The starting design is a 118-residue nanobody directed at the UPF0102 protein B6I18_06520 from Bacteroidota, and the model cannot place it on this target with confidence. Every structure and binding verdict here is computed, not measured.

Target sequence: MSKASELGKLGEDIASEFLIKKGFKVIERNWRTGRYEIDIIALDNDTLVFVEVKTRSTDYFIEPELALTKKQQRFIIKAANAYINTHSYDTEARFDIISIVMHPQGKEIKHIDEAFYPYME

Starting nanobody: QVQLQESGGGLVQAGGSLRLSCAASGTTEKILSMGWYRQAPGKEREFVATILIGGETFYADSVKGRFTISRDNAKNTVYLQMNSLKPEDTAVYYCAVDLLAGLPDLYWGQGTQVTVSS

Folding the sequences together gives this model.
């Protein structure tokens, strides 16, 4: 397994535990339907939340939090709709980002609620 | 609540070696990182070394090649092997632990004194 893939898996483990500590109920990880993938699906009380996890290491450089492209947003929205329809949810989707920056002296976790809305322009 | 038990400090002559240990208890959560910091009198606490749950290590430039960090995940214990010690390594050494999703603070030990005489 590549170092980038191992970092991503560690980041998703961190994000999952972070959400649990915030009182979310994590219900799916790495959920796939066809070519679409969602990193984490969770409940924030009665709200269904679809979470994208971004993980970076500062060994070489520090990158600011990256916004998702419109294409990435579209794919996540389509996957979310498939999940909702398959599982008979009637709630609206919320789309969040968790950004994790790893460095030797610790980590920084940033949770961005409603990072984008569930429609395309 | 995480409890940290440090050991292995002491007095040693320049060029000598010491091995520090720190055992973490009081948590069922996985420990993301375990590491060491040090503080000399009148100076700010500085990073020495850290090791992640997957085994990746990081060192301050001042200790690279002389110090080796390792961890035993089964015992939740971190070790710092300090070789070729110099008088400037004299400090209180603190164990520091970061839980997998701990925020934003590290858990700190009480410190163990390392004194390197010339």
């Amino acid at each position: 397994m590549s170092k980038a893939s191992e970092l991503g898996k560690l980041g998703e483990d961190i994000a999952s535990e972070f959400l649990i500590k915030k009182g979310f109920k994590v219900i799916e990880r790495n959920w796939r339907t066809g070519r679409y993938e969602i990193d984490i699906i969770a409940l924030d009380n009665d709200t269904l939340v679809f979470v994208e996890v971004k993980t970076r290491s500062t060994d070489y450089f520090i990158e600011p939090e990256l916004a998702l492209t419109k294409k990435q947003q579209r794919f996540i929205i389509k996957a979310a709709n498939a999940y909702i329809n398959t599982h008979s949810y009637d709630t609206e989707a919320r789309f969040d980002i968790i950004s994790i920056v790893m460095h030797p002296q610790g980590k920084e976790i940033k949770h961005i609620d409603e990072a984008f809305y569930p429609y395309m322009e | 609540q995480v409890q940290l038990q440090e050991s292995g400090g002491g007095l040693v002559q320049a060029g000598g070696s010491l091995r520090l240990s720190c055992a973490a208890s009081g948590t069922t959560e996985k420990i993301l990182s375990m590491g060491w910091y040090r503080q000399a009198p009148g100076k700010e606490r500085e990073f020495v070394a850290t090791i992640l749950i997957g085994g990746e290590t990081f060192y301050a430039d001042s200790v690279k090649g002389r110090f080796t960090i390792s961890r035993d995940n089964a015992k939740n214990t971190v070790y710092l092997q300090m070789n070729s010690l110099k008088p400037e390594d004299t400090a209180v050494y603190y164990c520091a632990v970061d839980l997998l999703a701990g925020l934003p603070d590290l858990y700190w030990g009480q410190g163990t004194q390392v004194t390197v005489s010339s």

Residues are numbered sequentially along each chain, not by an antibody scheme. Each mutant is built from the best design so far, called the parent, and compared with it.

## Mutant 1: two CDR2 positions

Glu56→Arg reverses a charge, and Phe58→Leu removes an aromatic ring. Neither original residue has contacts we can trust. Swap in both and the nanobody ends up a weaker predicted binder. Its placement is still uncertain, so the structure offers no explanation, and the starting design stays.

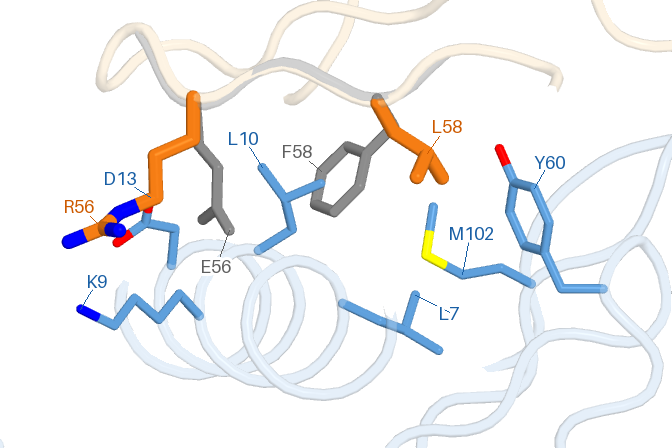
Glu56→Arg and Phe58→Leu near target Leu10, Asp13 and Tyr60, with the old binder laid onto the new pose, old side chains gray, new ones orange and target residues blue. These views use one predicted model apiece and draw its polar contacts as dashes; a bond that most other predictions lack is treated as absent in the text.

## Mutant 2: two CDR3 positions

Asp98→Ala removes a carboxylate, while Leu103→Ile moves a branch closer to the backbone. Again, the original contacts are unknown. The pair is likely a setback for predicted binding. No reliable pose emerges to show which mutation matters, and both are dropped.

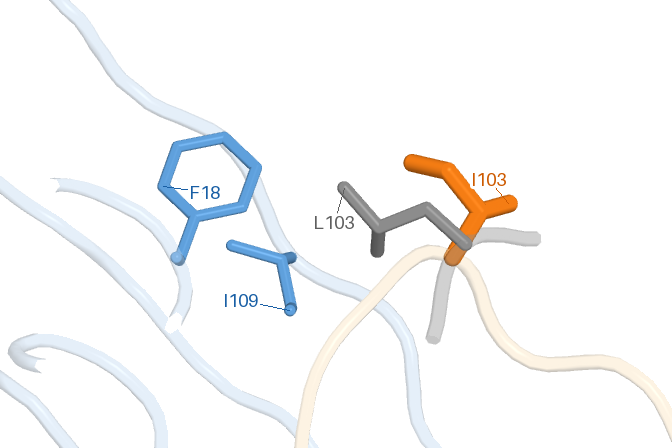
Leu103→Ile beside target Phe18 and Ile109.

## Mutant 3: position 33

Ser33→Leu replaces a small polar CDR1 residue, whose partners are undefined, with a larger hydrophobic one. Compared with the parent, the mutant's predicted binding is judged better. The nanobody now has a credible pose, with Leu33 resting against Gln105 in a target loop. Leucine probably supplies a packing surface that serine is too short to offer. This becomes the parent.

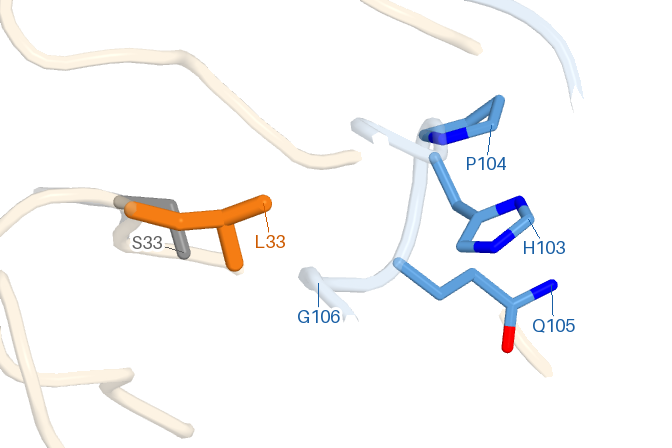
Ser33→Leu beside target His103, Pro104, Gln105 and Gly106.

## Mutant 4: position 101

Ala101→Tyr enlarges a CDR3 residue that nestles against Glu17, Phe18 and Lys21 on a target helix. If this mutation goes ahead, the parent is predicted to be the far better binder. The pose becomes unreliable, suggesting that a rigid aromatic ring cannot fit where alanine's methyl group sits. Ala101 stays.

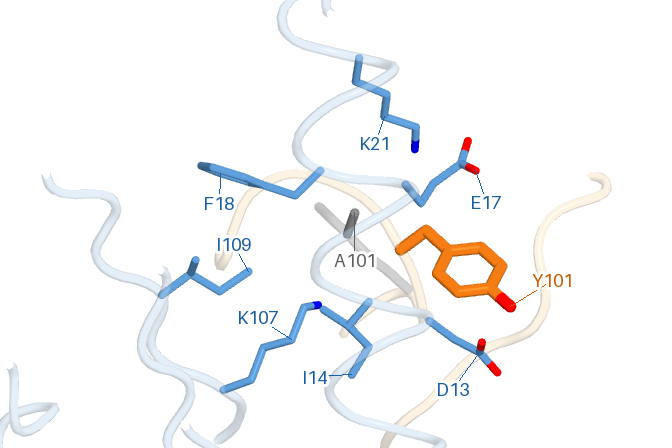
Ala101→Tyr near target Ile14, Glu17, Phe18 and Lys21.

## Mutant 5: aromatics in all three CDRs

This mutant combines Glu29→Tyr, Phe58→Tyr and Gly102→Phe. In the parent, Glu29 forms a salt bridge with target Lys21 but lies near the like-charged Glu17. Phe58 leans on target Pro104, and Gly102 makes a backbone hydrogen bond to target Lys107.

With all three, binding is expected to decrease sharply, and the docking is no longer dependable. The lost salt bridge or the bulk replacing glycine could be responsible, but the effects cannot be separated. The parent stands.

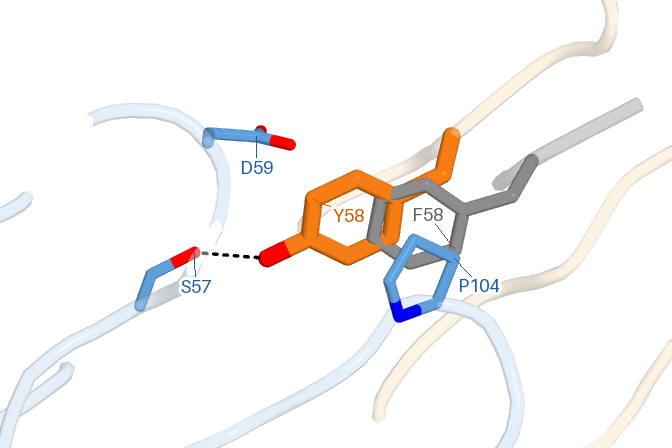
Phe58→Tyr near target Ser57, Asp59 and Pro104.

## Mutant 6: positions 52, 100 and 101

Here the mutations are Leu52→Asn, Leu100→Ser and Ala101→Phe. Leu52 touches target Met102. Leu100 lies along target Asp13, Ile14 and Glu17 and hydrogen-bonds to Lys107 through the backbone, while Ala101 meets target Glu17, Phe18 and Lys21.

Applied to the parent, the set strongly disfavors predicted binding and leaves no clear pose. It strips two hydrophobic contacts and again puts a ring at 101, any of which might be costly. None is kept.

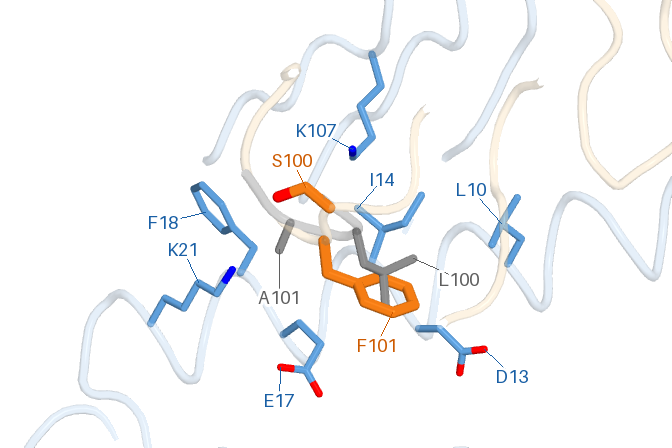
Ala101→Phe and Leu100→Ser near target Asp13, Ile14, Glu17 and Phe18.

## Mutant 7: positions 52, 58 and 101

Leu52→Tyr and Phe58→Tyr alter the residues touching target Met102 and Pro104, respectively. Ala101→Val adds two methyl groups beside target Glu17, Phe18 and Lys21. Swap these in and the nanobody ends up a stronger binder in the model.

Tyr52 packs against target Met102 and His103 and hydrogen-bonds to the backbone of His103 and Gly106. Tyr58 keeps target Pro104 and adds a hydrogen bond to Ser57, while Val101 extends its contacts to target Ile14. Elsewhere, binder Glu29 is no longer close to target Glu17, and binder Leu32 loses target Met102. Tyrosine's combination of ring and hydroxyl plausibly helps, as may the modest growth at 101, though no mutation can claim the gain alone. All three enter the parent.

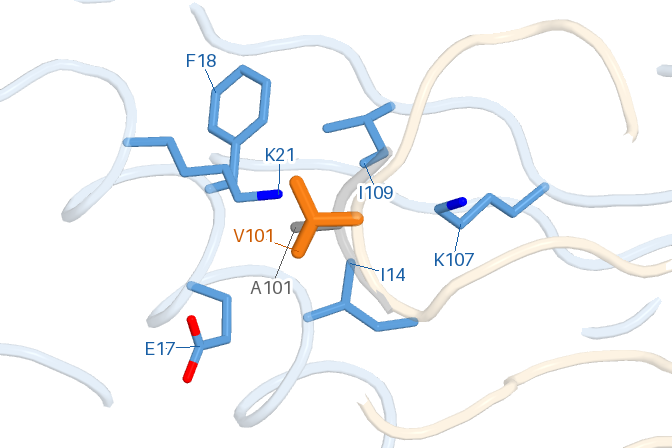
Ala101→Val against target Ile14, Glu17, Phe18 and Lys21.

## Mutant 8: position 56

Glu56→Asp shortens a CDR2 side chain that only grazes target Ser57. For predicted binding, this is likely a wash. Asp56 forms a salt bridge with target Lys3, but exposed ion pairs often gain little because water already solvates both charges well. The parent keeps Glu56.

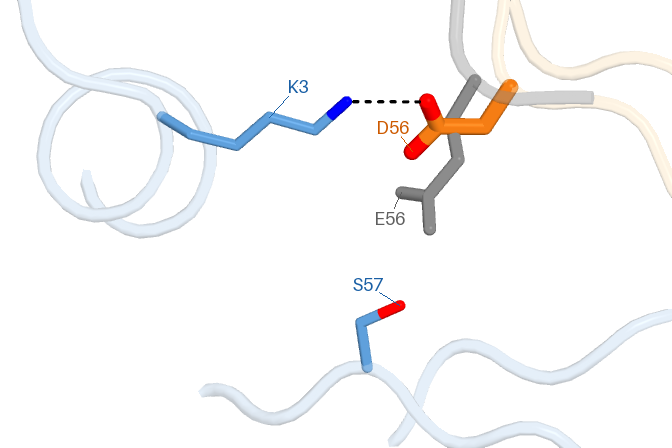
Glu56→Asp near target Lys3 and Ser57.

## Mutant 9: positions 29, 52 and 101

Glu29→Tyr replaces the salt-bridge partner of target Lys21. Tyr52→Leu changes the residue holding target Met102, His103 and Gly106, and Val101→Ser changes one lying against the target helix. Set against the parent, this mutant's computed binding is judged far worse, with no trustworthy pose. Leucine served at 52 in an earlier parent, so the damage may come from weakening several contacts at once. The mutant is discarded.

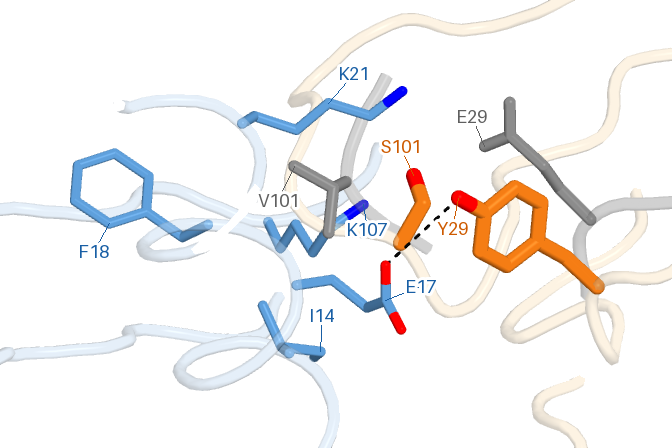
Val101→Ser and Glu29→Tyr near target Glu17, Phe18 and Lys21.

## Mutant 10: position 106

Leu106→Tyr changes a CDR3 residue that just brushes target Gln105. If it goes ahead, the parent is predicted to be roughly matched as a binder. Tyr106 hydrogen-bonds to the backbone of target Gln105, but that bond may merely replace one to water. Leu106 remains.

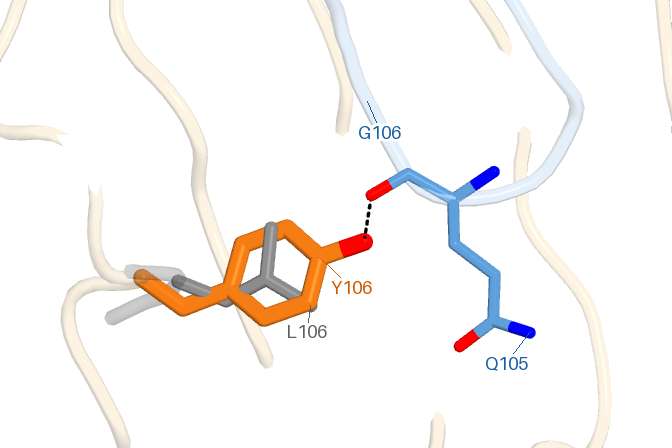
Leu106→Tyr beside target Gln105 and Gly106.

## Mutant 11: positions 101 and 102

Val101→Thr puts a hydroxyl into the contact with target Ile14, Glu17, Phe18 and Lys21. Gly102→Glu adds charge to a residue only lightly touching target Lys107. With this pair, binding is expected to decrease relative to the parent.

Glu102 gains a salt bridge to target Lys21 and a backbone hydrogen bond to Lys107, but Thr101 retains only target Glu17. The lost hydrophobic packing may outweigh the new polar contacts. The parent is unchanged.

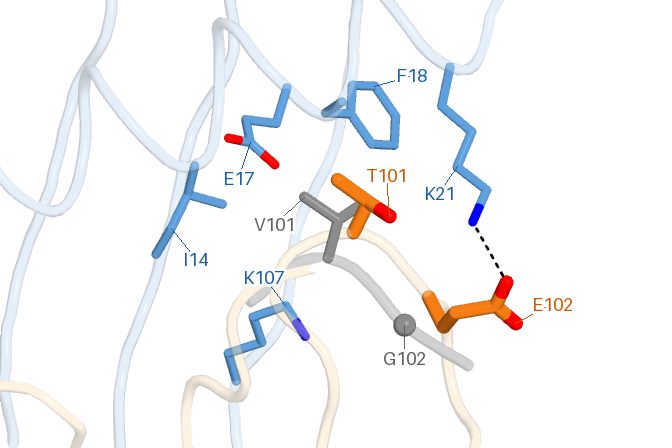
Val101→Thr and Gly102→Glu near target Glu17, Phe18, Lys21 and Lys107.

## Mutant 12: charges at 58 and 100

Tyr58→Lys replaces the residue contacting target Ser57 and Pro104. Leu100→Glu replaces one that packs against target Asp13 and Ile14, with a backbone hydrogen bond to Lys107. Together they heavily disfavor binding in the calculation, and the pose turns uncertain. Both put charge on packing surfaces, and Glu100 could also be repelled by target Asp13. Neither is retained.

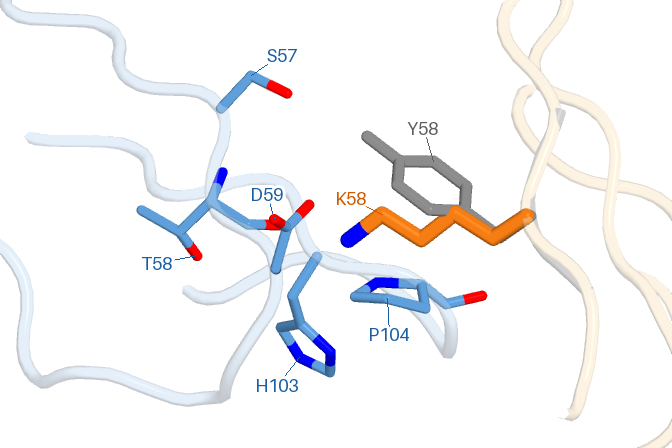
Tyr58→Lys near target Ser57, Asp59 and Pro104, with the mutant laid onto the earlier design's pose.

## Mutant 13: positions 29, 33 and 52

The mutations are Glu29→Trp, Leu33→Asp and Tyr52→Ile. In the parent, Glu29 pairs with target Lys21, Leu33 rests on target Gln105, and Tyr52 holds target Met102, His103 and Gly106. Swap in all three and the nanobody ends up a much weaker predicted binder that cannot be placed reliably. Losing two grips on the same target segment, along with a salt bridge, is a plausible cause. The parent stays.

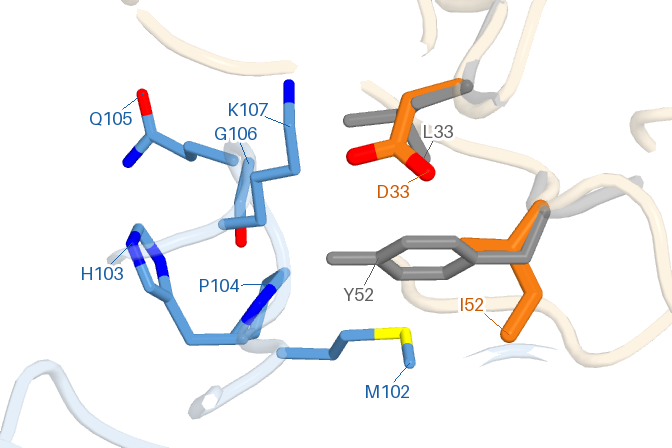
Tyr52→Ile and Leu33→Asp near target Met102, His103 and Gln105, with the mutant laid onto the earlier design's pose.

## Mutant 14: positions 32, 53 and 58

Leu32→Asp, Ile53→Asn and Tyr58→His all increase polarity. Leu32 touches target Leu10, Ile14 and Lys107, Ile53 also touches Leu10, and Tyr58 contacts target Ser57 and Pro104. The combination is likely a major setback for predicted binding. No convincing pose survives, perhaps because target Leu10 and Ile14 offer nothing to polar groups that must shed water to reach them. The set is rejected.

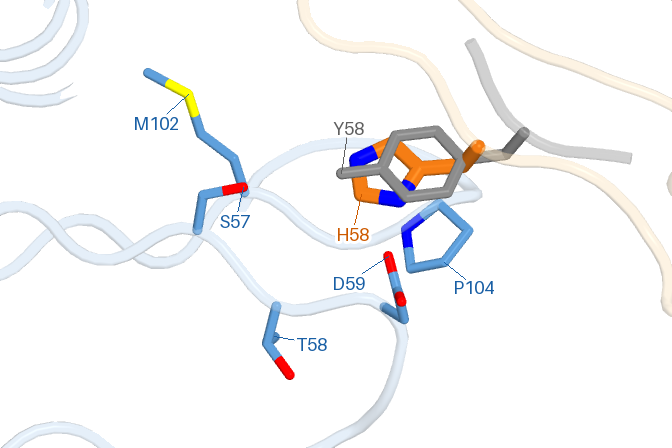
Tyr58→His near target Ser57, Asp59 and Pro104.

## Mutant 15: position 100

Leu100→Ser, this time alone, shrinks the residue lying on target Asp13 and Ile14 and backbone-bonded to Lys107. Against the parent, predicted binding is judged far worse.

Ser100 makes only glancing contact with target Ile14, Glu17 and Lys107. Binder Tyr58 also loses its hydrogen bond to target Ser57, and Val101 loses target Lys21. Leucine's hydrophobic bulk apparently helps seat the wider interface, which fits the results of mutants 6 and 12. Leu100 stays.

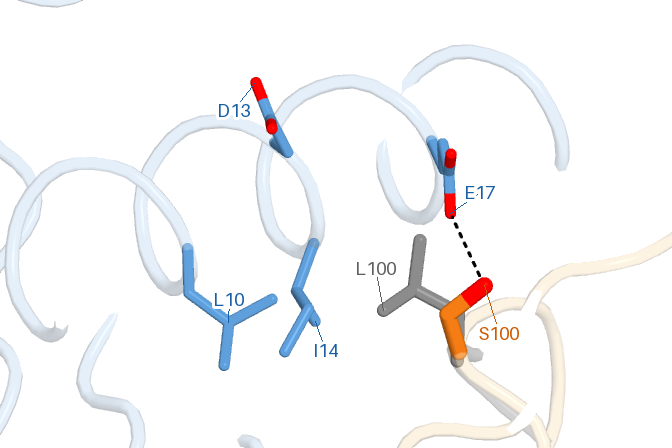
Leu100→Ser near target Leu10, Asp13, Ile14 and Glu17.

## Mutant 16: a thioether at 33

Leu33→Met gives the residue on target Gln105 a longer, unbranched side chain. If this goes ahead, the parent is expected to be the better binder by a wide margin. Met33 still touches target Gln105 and also reaches Gly106, so the contacts do not explain the drop. Leucine's branched shape may simply fit better, and it is kept.

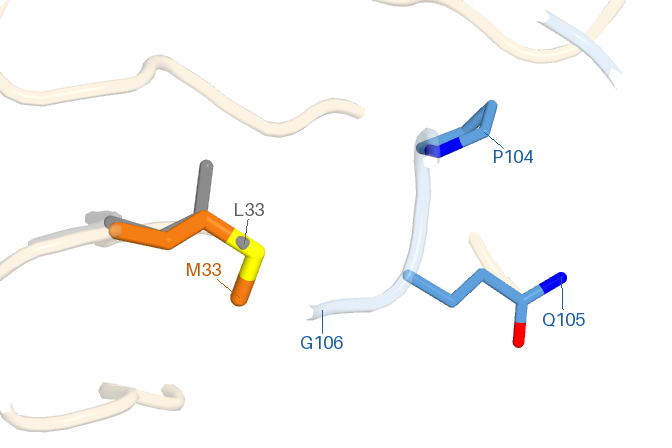
Leu33→Met beside target Pro104, Gln105 and Gly106.

## Mutant 17: positions 32, 52 and 58

Leu32→Gln makes a polar residue of the one touching target Leu10, Ile14 and Lys107. Tyr52→Leu and Tyr58→Ile replace the rings at target Met102, His103 and Pro104. With these mutations, binding is expected to decrease steeply, and the pose is in doubt. Aliphatic side chains cannot make the tyrosines' hydrogen bonds, and glutamine may suit the hydrophobic patch poorly, but their shares are unknown. The parent holds.

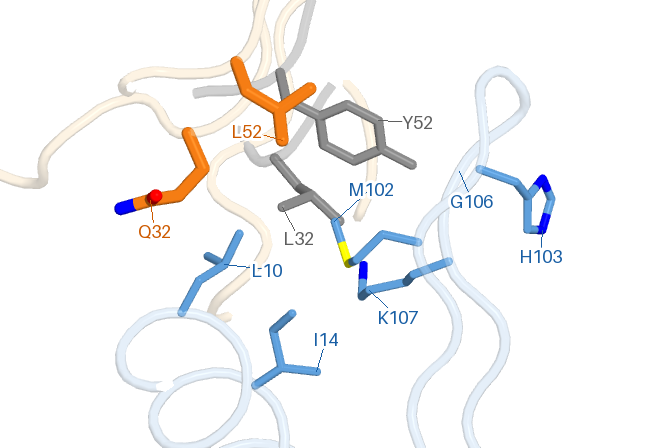
Tyr52→Leu and Leu32→Gln near target Leu10, Ile14, Met102 and His103.

## Mutant 18: positions 30, 54 and 102

This mutant carries Lys30→Arg, Gly54→Leu and Gly102→Glu. Lys30 in CDR1 and Gly54 in CDR2 have no consistent target partner, while Gly102 skims target Lys107. Applied to the parent, the trio favors predicted binding.

Arg30 forms a salt bridge with target Asp13, and Leu54 packs against Glu6 and Leu10 on the target helix. Glu102 still only skims target Lys107, and binder Tyr58 loses its hydrogen bond to target Ser57. Putting two idle positions to work probably explains the gain, although neither is tested alone. All three are carried forward.

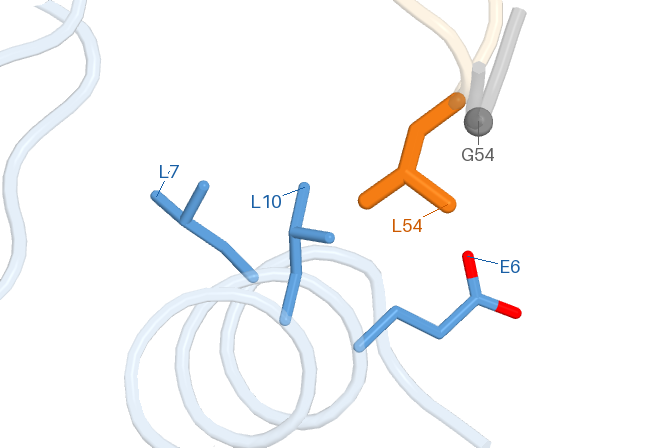
Gly54→Leu beside target Glu6, Leu7 and Leu10.

## Mutant 19: positions 50 and 101

Thr50→Ser removes a methyl from a CDR2 residue hydrogen-bonded to the backbone of target Pro104. Val101→Leu lengthens the residue now touching target Glu17, Phe18 and Lys21. Swap in both and the nanobody ends up a stronger predicted binder.

Ser50 preserves the hydrogen bond. Leu101 packs against target Asp13 and Glu17 and makes a backbone hydrogen bond to Lys21. Other contacts shift too: binder Phe47 gains target Pro104, binder Asp98 hydrogen-bonds to the backbone of target Lys107, and the binder's own Pro104 packs against that lysine. Binder Leu32 and Ile53 let go of target Ile14 and Leu10, respectively. The benefit may come from this overall reseating, and both mutations are kept.

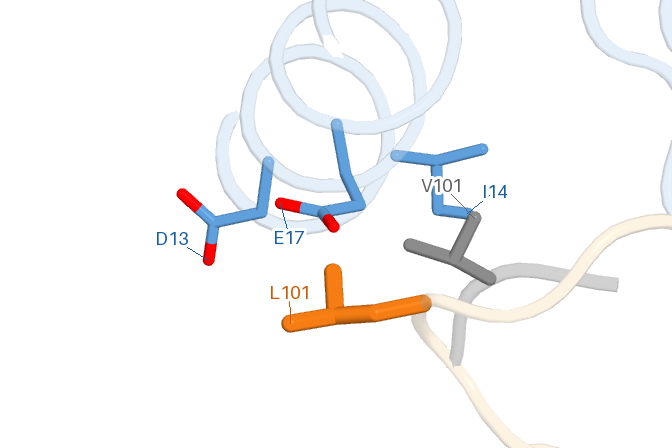
Val101→Leu near target Asp13, Ile14 and Glu17, with the old binder laid onto the new pose.

## The resulting design

Mutant 19 is the best overall, with a confidently modelled interface and far better predicted binding than the start. It carries Lys30→Arg, Ser33→Leu, Thr50→Ser, Leu52→Tyr, Gly54→Leu, Phe58→Tyr, Ala101→Leu and Gly102→Glu.

Final nanobody: QVQLQESGGGLVQAGGSLRLSCAASGTTERILLMGWYRQAPGKEREFVASIYILGETYYADSVKGRFTISRDNAKNTVYLQMNSLKPEDTAVYYCAVDLLLELPDLYWGQGTQVTVSS

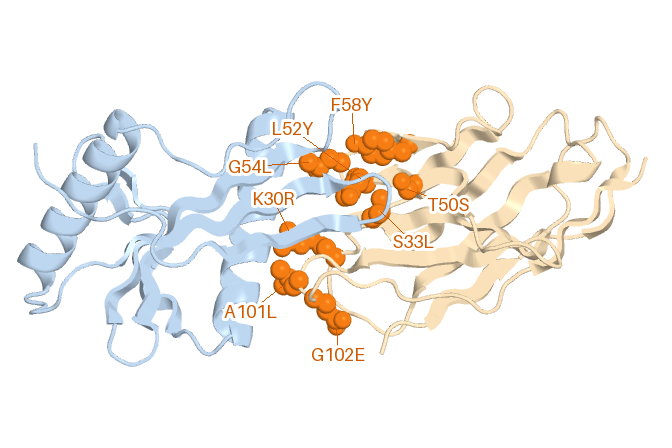
The final complex, with the target pale blue, the binder pale orange and side chains that differ from the start as orange spheres.

## What this target wants

The predictions favor a binder that grips two surfaces. Along the target helix from Glu6 to Lys21, they favor aliphatic side chains: binder Leu54, Leu100, Leu101 and Leu103, with Arg30 pairing with target Asp13. The evidence is most direct for Leu100. Position 101 accommodates alanine, valine or leucine, whereas tyrosine alone is heavily penalized.

On the target segment from Met102 to Ile109, they favor packing combined with backbone hydrogen bonds. Binder Tyr52 supplies both, Ser50 offers a hydroxyl, and Leu32, Leu33 and Tyr58 provide packing, helped by framework Tyr37 and Phe47. Binder Asp98, Leu99 and Glu102 hydrogen-bond to target Lys107, with Asp98 also forming a salt bridge.

The predictions argue against serine at binder position 100, aromatic rings at 101 and methionine at 33. Less directly, since the mutations come in groups, they discourage polar or charged replacements for the interface leucines and removal of the two CDR2 tyrosines. An extra polar contact at 56 or 106 brings no clear predicted gain, so preserving well-fitted packing comes first.